# Mutating a nanobody against an Lrp/AsnC family regulator

The target was an Lrp/AsnC family transcriptional regulator from the TACK group.

Target sequence: MEEKIVAYALLNISVGKEYDVINKLNTIENVAEAHIVYGEYDVVIKIEAPTLKSLEKTVMAIRKIPGVIRSTTLIST

Starting nanobody, numbered sequentially rather than by an antibody scheme: QVQLVESGGGLVQAGGSLRLSCAASGFTSSNLATHWYRQAPGKEREWVAAIDSSEGYTHYADSVKGRFTISRDNAKNTVYLQMNSLKPEDTAVYYCNVKERTRSGRFPQYWGQGTQVTVSA

A model of the two together, with the target as the first chain:
């Protein structure tokens, strides 16, 4: 495949909703990895998108999952 | 061995309906998401719809919302795409895609071979 934009979404999730959110991530295009983590964030998501437009759509779809409180996106260069 | 078998494609007049099926076998995980993609000649592959395996969480591309419905029959391990109010621009090869969620945090994906849908004016 062609070059992809790599980004990381850092999520804060409602207490007790971590599994519910992670179980829905495979319905979202461009999600390559997701991990429950400890610290300031609850879940880290690796996104591989073909364009900035599709990256934005992926990020918005993640933010709409019930249980996601906050999402911060870091785009890799 | 993982297998995805699409069926239900064909020729239909504009305004008509078709139901596509994607039968999945060989998966060890119960947490699967099924996607439909389509590709018209000379165009990039386009995402159409997705459904999860547990709660029936669905979402659709804007171009098909209100016309297409994705559903799952858990007893048959089969996902359906009900396509109503078909238009000539819906003509494409439709692909079933399954994304598995593993304990390692990765989402390996699997593709079917596709089924042709042709909508005549």
């Amino acid at each position: 495949m062609e070059e992809k934009i790599v980004a990381y979404a850092l999520l804060n999730i409602s207490v007790g909703k971590e599994y519910d959110v992670i179980n829905k991530l495979n319905t979202i295009e461009n999600v390559a990895e997701a991990h429950i983590v400890y610290g300031e964030y609850d879940v880290v998501i690796k996104i591989e998108a073909p364009t900035l437009k599709s990256l934005e759509k992926t990020v918005m779809a993640i933010r709409k999952i019930p249980g996601v409180i906050r999402s911060t996106t870091l785009i890799s260069t | 061995q993982v297998q995805l078998v699409e069926s239900g494609g064909g020729l239909v007049q504009a305004g008509g309906s078709l139901r596509l099926s994607c039968a999945a076998s060989g998966f060890t995980s119960s947490n699967l998401a099924t996607h439909w993609y389509r590709q018209a000649p000379g165009k990039e592959r386009e995402w159409v719809a997705a459904i999860d395996s547990s709660e029936g969480y669905t979402h659709y591309a804007d171009s098909v919302k209100g016309r297409f419905t994705i559903s799952r029959d858990n007893a048959k391990n089969t996902v359906y795409l009900q396509m109503n109010s078909l238009k000539p621009e819906d003509t494409a090869v439709y692909y079933c895609n399954v994304k598995e969620r593993t304990r390692s945090g990765r989402f390996p994906q699997y593709w079917g071979q596709g089924t042709q849908v042709t909508v005549s004016a």

All structures and binding effects here were inferred by computation, and none was measured.

## Mutant 1: K99Y/F107W

The prediction for K99Y/F107W was greatly impaired binding relative to the starting design, the first parent. In the parent's CDR3, the K99 backbone hydrogen-bonded to target N26, while F107 rested against target L25, N26 and V31 through A34. The mutant could not be placed reliably, perhaps because the larger side chains lacked room.

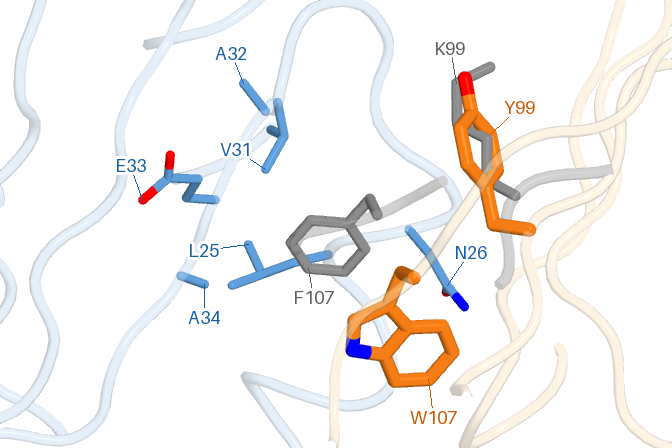
K99Y/F107W overlaid on the parent's pose near target L25, N26 and V31 through A34, with old side chains gray, new ones orange and target residues blue. Each close-up shows one of several predicted models, with close polar atoms joined by dashes; the text goes by what most predictions agree on, which may be fewer bonds.

## Mutant 2: Y57D/G105D

Built from the same parent, Y57D/G105D was predicted to be a far weaker binder. Binder Y57 had lain against target K24 and P66, and binder G105 had shared a backbone hydrogen bond with target A34. No dependable complex emerged. Losing either the aromatic surface or glycine's backbone freedom could have been responsible.

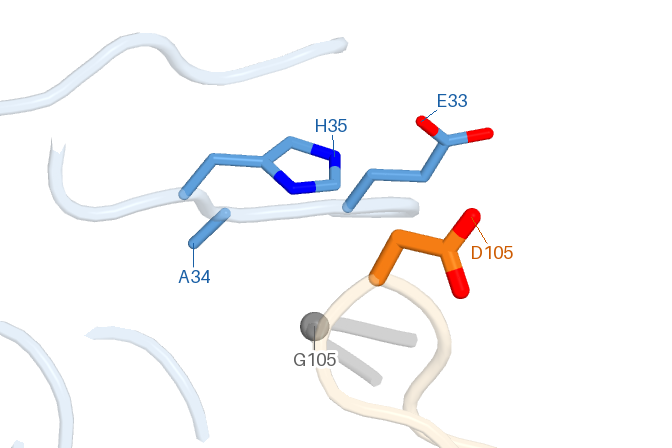
G105D beside target E33, A34 and H35.

## Mutant 3: G105T/F107L

With G105T/F107L, the modelled interaction was severely undermined, leaving no clear binding mode. Both original residues had met the target strand around A34. Branched threonine restricts the backbone and leucine lacks phenylalanine's flat face, so either may have spoiled that fit.

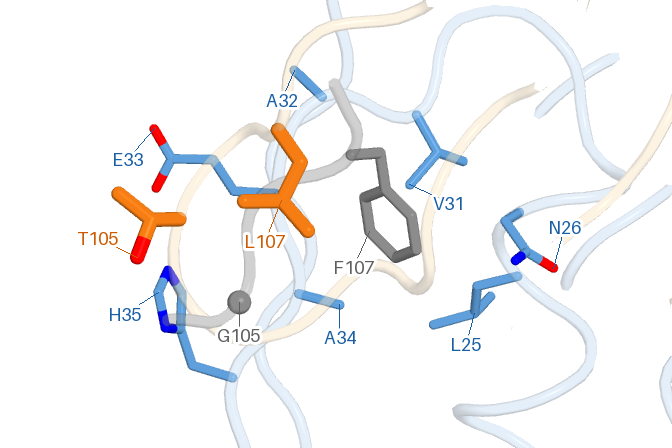
G105T/F107L overlaid on the parent's pose near target L25, N26 and V31 through H35.

## Mutant 4: D52E/F107L

For D52E/F107L, computed binding worsened sharply, and the new contacts were uncertain. Binder D52 had only grazed target K24 and T27, whereas binder F107 had covered a broad patch. That made the lost ring the likelier cause, although F107L was never tested alone.

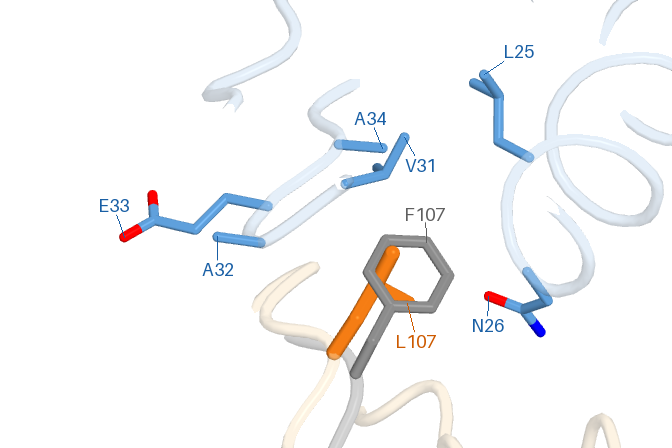
F107L with target L25, N26 and V31 through A34.

## Mutant 5: R101K/F107V

R101K/F107V was tried next, and predicted binding dropped steeply. Binder R101 had leaned on target I22, near the patch under binder F107. The mutant found no convincing placement. Lysine kept the positive charge, but the much smaller valine may have left that patch poorly filled.

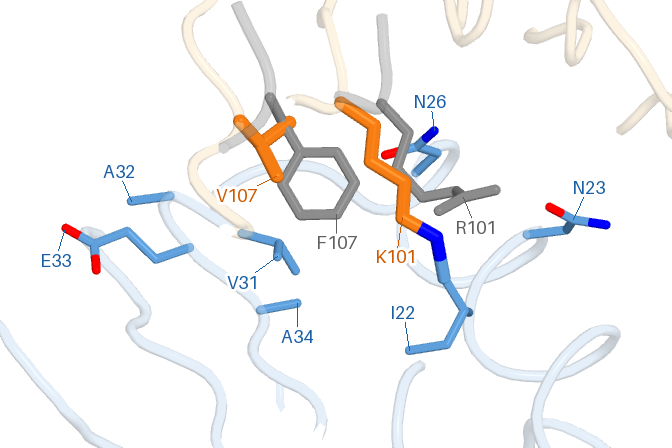
R101K/F107V with target I22, N23, N26 and V31 through A34.

## Mutant 6: A33I/H59N

The model returned badly impaired binding for A33I/H59N, with no trustworthy geometry. Binder A33 had sat against target N26 and T27. Binder H59 had hydrogen-bonded to both the side chain and backbone of target T27 and touched target I28. Isoleucine may have crowded the helix, or asparagine may have fallen short of it.

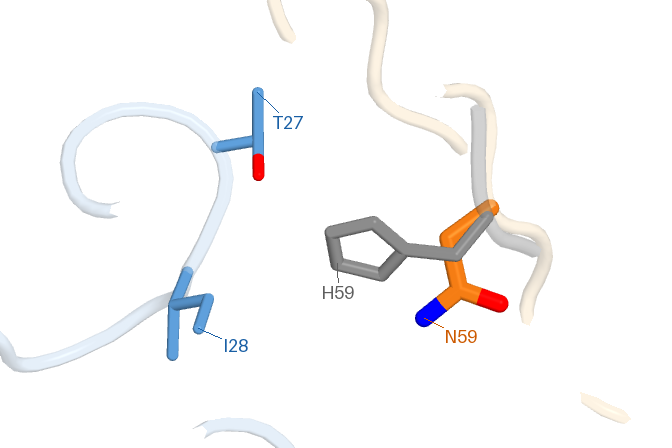
H59N overlaid on the parent's pose beside target T27 and I28.

## Mutant 7: I51S/K99D

The I51S/K99D mutant came out as a much weaker predicted binder, and its contacts were unresolved. Binder I51 had merely brushed target T27, so serine might have mattered more to the nanobody's own packing. The bond from binder K99 to target N26 had used the backbone, which aspartate retains, but a negative charge may have suited this region poorly.

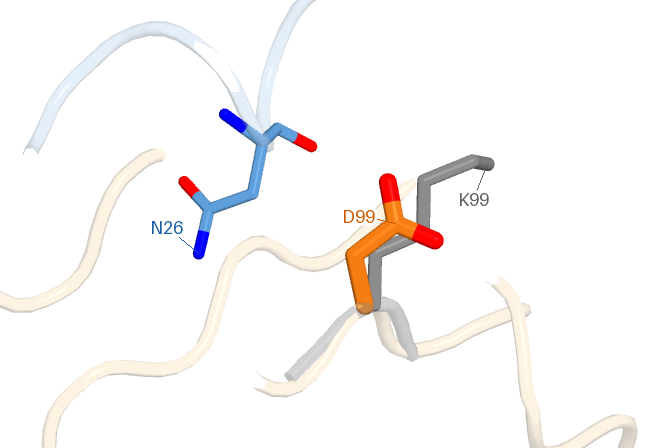
K99D overlaid on the parent's pose beside target N26.

## Mutant 8: K99N/G105M

K99N/G105M heavily undermined the computed interaction. The parent's backbone bonds from these positions to target N26 and A34 could not be confirmed in the poorly defined complex. Shortening the lysine or giving the glycine position a long side chain could each have reshaped CDR3.

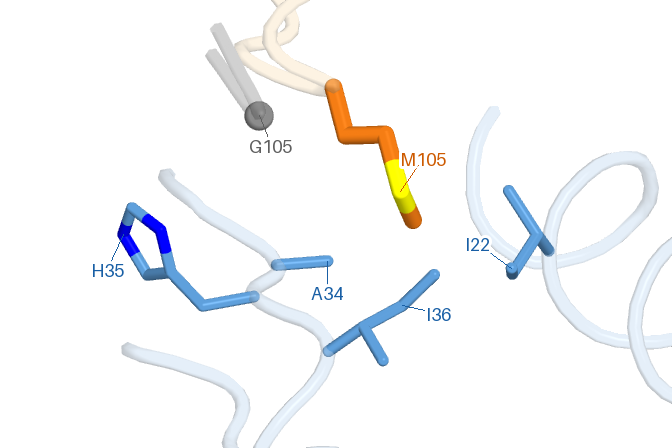
G105M near target I22, A34, H35 and I36.

## Mutant 9: A33R/R101L

In the case of A33R/R101L, expected binding became far worse. Binder A33 had fitted against target N26 and T27, and binder R101 against target I22, but the mutant had no reliable pose. Leucine is a reasonable partner for isoleucine, so arginine's bulk in an alanine-sized space seemed the stronger suspect.

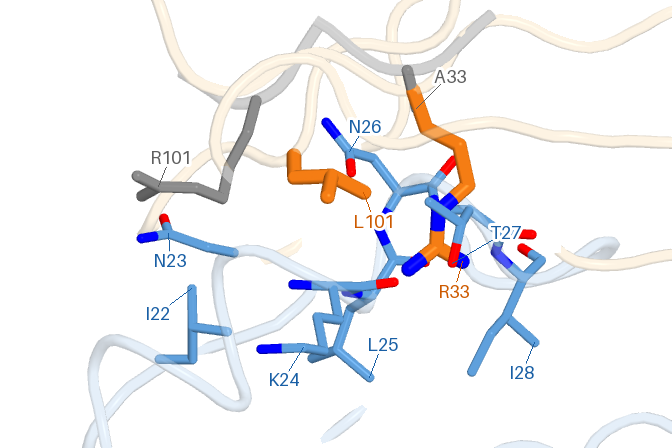
A33R/R101L overlaid on the parent's pose along target I22 through I28.

## Mutant 10: A33P/D52R

On trying A33P/D52R, binding fell drastically according to the model, with no settled arrangement. Proline could have distorted the binder backbone facing target N26 and T27. Arginine replaced a lightly contacting aspartate near target K24, where it may have been repelled.

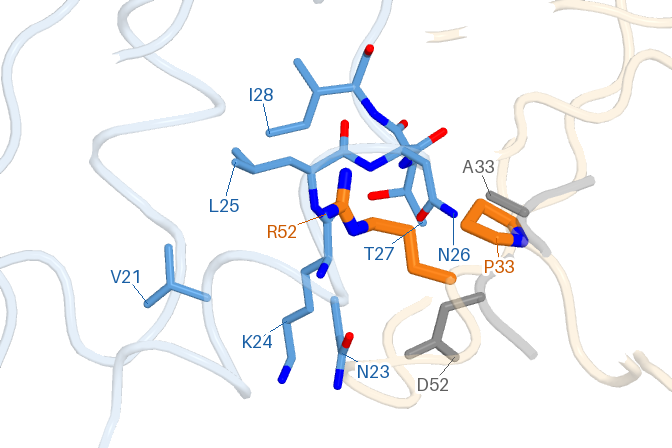
A33P/D52R overlaid on the parent's pose near target V21 and N23 through I28.

## Mutant 11: A33S/Y57H

The computed result for A33S/Y57H was strongly impaired binding. Serine added polarity where alanine had met target N26 and T27, and histidine offered a smaller ring to target K24 and P66. Without a credible mutant complex, the contacts did not explain why such modest changes cost so much.

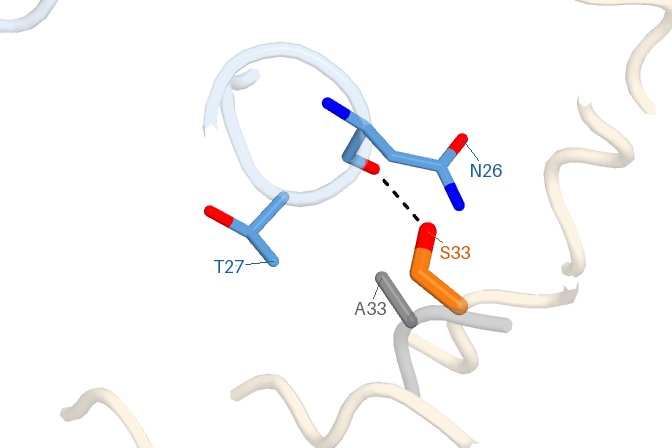
A33S beside target N26 and T27.

## Mutant 12: A50T/R101K

Made from the still unchanged parent, A50T/R101K was a far weaker binder in the model and could not be positioned with confidence. Binder A50 had touched target T27, where threonine may have been too bulky. Lysine might also have disturbed the contact arginine had made with target I22.

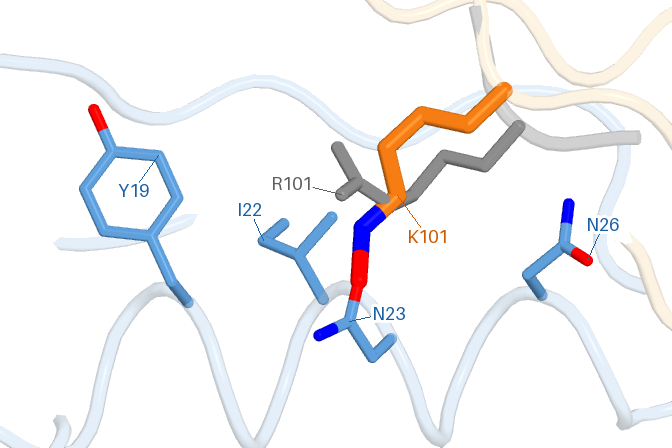
R101K with target Y19, I22, N23 and N26.

## Mutant 13: H35L/R106H

H35L/R106H reinforced the predicted interaction, and this mutant became the parent. At binder position 35, leucine gave up histidine's hydrogen bond to the target N26 backbone but stayed against target T27. Binder R106 had only skimmed target A32 and E33, whereas H106 lay against E33 and hydrogen-bonded to it.

Elsewhere, binder K99 gained packing with target N26 and hydrogen bonds to the backbone of target I28 and V31. Binder W47 lost touch with target E29, as did binder F107 with target E33. A better seated CDR3 plausibly outweighed the losses, though neither mutation could be credited alone.

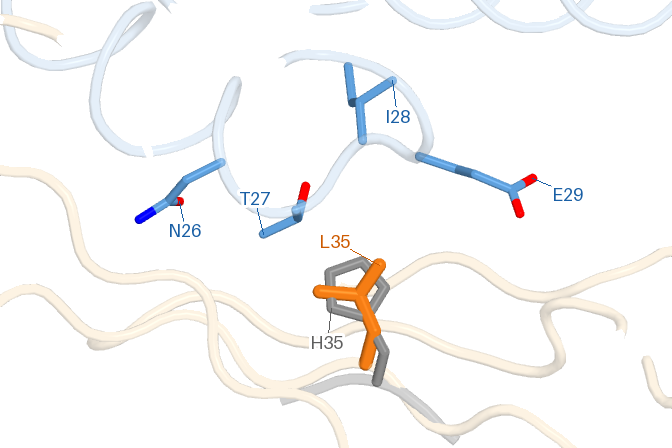
H35L beside target N26 through E29.

## Mutant 14: F107Y/Q109R

With F107Y/Q109R, modelled binding worsened relative to the new parent. Binder Y107 kept phenylalanine's packing and backbone bond to target A32, and added a hydrogen bond to the target I22 backbone. Binder R109 bonded to the target E29 backbone, where glutamine had made no lasting contact.

Binder K99 and R101 gained bonds to the backbone of target N26 and A34, respectively, while R101 lost one to target N23. The added bonds did not explain the decline, although burying polar groups can cost more than their bonds repay.

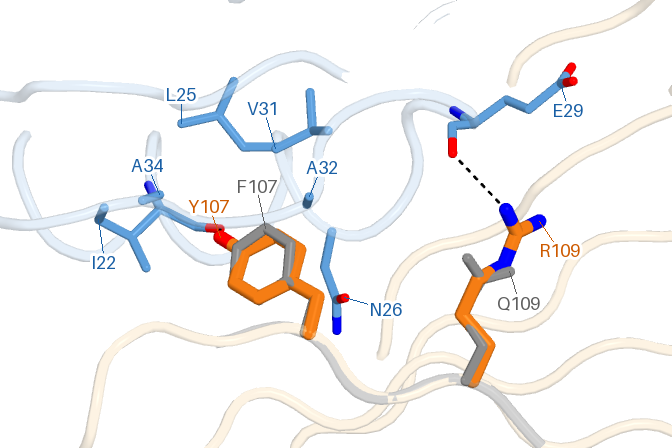
F107Y/Q109R with target I22, L25, N26, E29, V31, A32 and A34.

## Mutant 15: L35Y/K99Q

When L35Y/K99Q was tried, predicted binding plunged and no well-defined complex remained. Binder L35 had rested on target T27, where tyrosine may not have fitted. Glutamine also lacked the reach and charge that probably helped binder K99 engage the backbone of target I28 and V31.

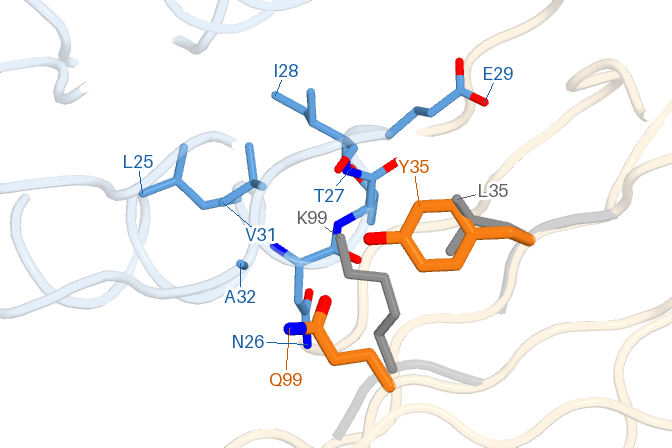
L35Y/K99Q overlaid on the parent's pose near target L25 through E29, V31 and A32.

## Mutant 16: S54I/F107Y

The model gave severely impaired binding for S54I/F107Y. Binder S54 had made no persistent contact, while binder F107 had covered the patch around target L25 and V31. Tyrosine's hydroxyl was again a suspect, but the mutant's placement was too uncertain to explain the size of the loss.

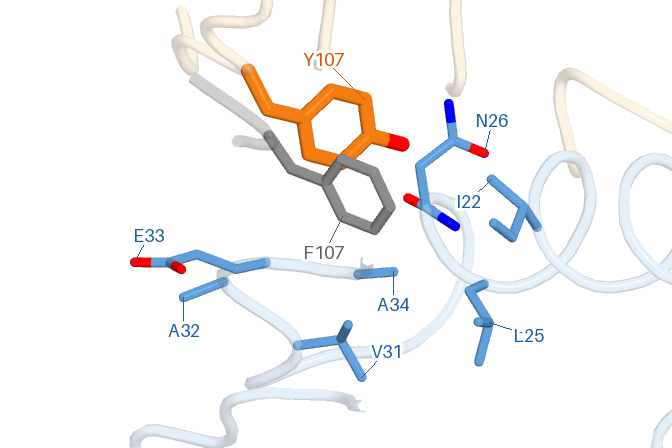
F107Y overlaid on the parent's pose near target I22, L25, N26 and V31 through A34.

## Mutant 17: L32T/D52S

The L32T/D52S mutant was predicted to bind more strongly than the parent and replaced it. Binder T32 grazed target N26 just as leucine had. Binder D52 had brushed target N23, K24 and T27, and serine kept only the faint contact with T27. These contacts did not explain the gain, though a small neutral residue may have been easier to accommodate beside the helix.

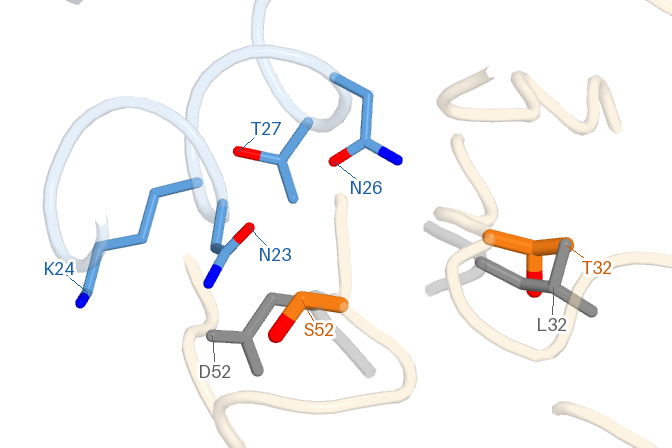
L32T/D52S with target N23, K24, N26 and T27.

## Mutant 18: R101K/F107Y

R101K/F107Y weakened the computed interaction, so the parent stayed. Binder K101 still touched target I22 but lacked arginine's hydrogen bond to target N23. Binder Y107 reproduced phenylalanine's contacts without finding a target partner for its hydroxyl. Either could have accounted for the loss.

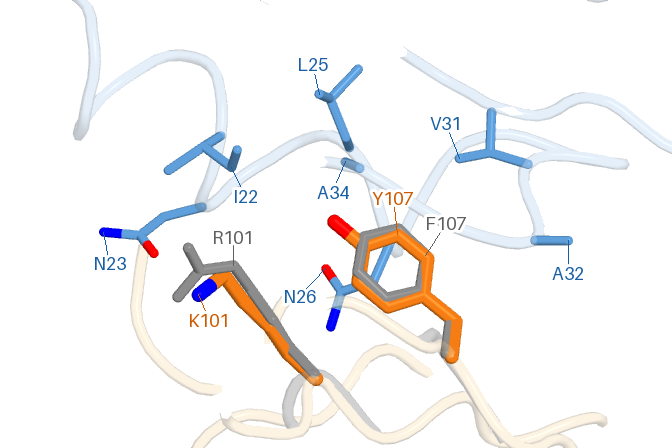
R101K/F107Y with target I22, N23, L25, N26, V31, A32 and A34.

## Mutant 19: S54I/R101S

S54I/R101S was tried, and predicted binding rose, so both mutations were kept. Binder I54 settled against target N23, where serine had made no stable contact. Binder S101 traded arginine's contacts with target I22 and N23 for a hydrogen bond to target N26, while the binder K99 backbone lost its bond to that residue.

The new packing and bond probably outweighed those losses. S54I had also appeared in a much poorer mutant alongside F107Y, which shows how little a pair reveals about either member.

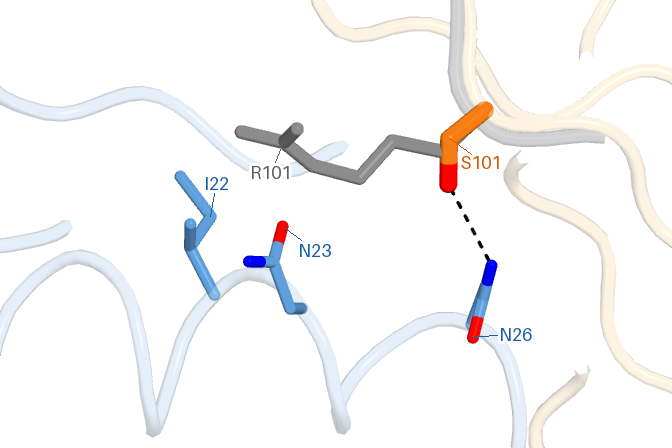
R101S beside target I22, N23 and N26.

## The final design

Mutant 19 was the best overall, with far better predicted binding than the start and a confidently modelled interface. It carried L32T/H35L/D52S/S54I/R101S/R106H.

Final sequence: QVQLVESGGGLVQAGGSLRLSCAASGFTSSNTATLWYRQAPGKEREWVAAISSIEGYTHYADSVKGRFTISRDNAKNTVYLQMNSLKPEDTAVYYCNVKESTRSGHFPQYWGQGTQVTVSA

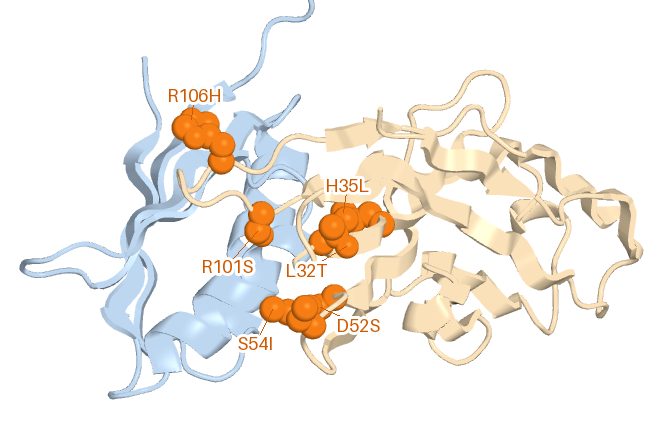
The whole final complex, with the target pale blue, the binder pale orange and side chains that differ from the start as orange spheres.

## What this target wants from a binder

Along the target helix from N23 to T27, the predictions favored a close fit: small binder residues at A33 and A50, aliphatic ones at L35 and I54, and hydrogen-bonding ones at N31, H59 and S101. Target K24 took a salt bridge from binder E55 and an aromatic contact from binder Y57. Small neutral T32 and S52 were favored together at the binder's fringe.

At the adjoining target loop and strand, the favored design used binder K99 to reach the backbone of target I28 and V31. Binder Y37 and H106 hydrogen-bonded to target E29 and E33, respectively. Binder G105 and F107 paired with the strand's backbone, and the phenylalanine ring covered the mostly nonpolar patch beside it.

The predictions argued against replacing binder A33, K99, G105 or F107, even with tyrosine at 107. Mutants altering binder A50, Y57 or H59 also fared badly, as did those with long charged residues at binder position 52. Because every mutation came with a partner, these preferences remain inferences about the individual positions.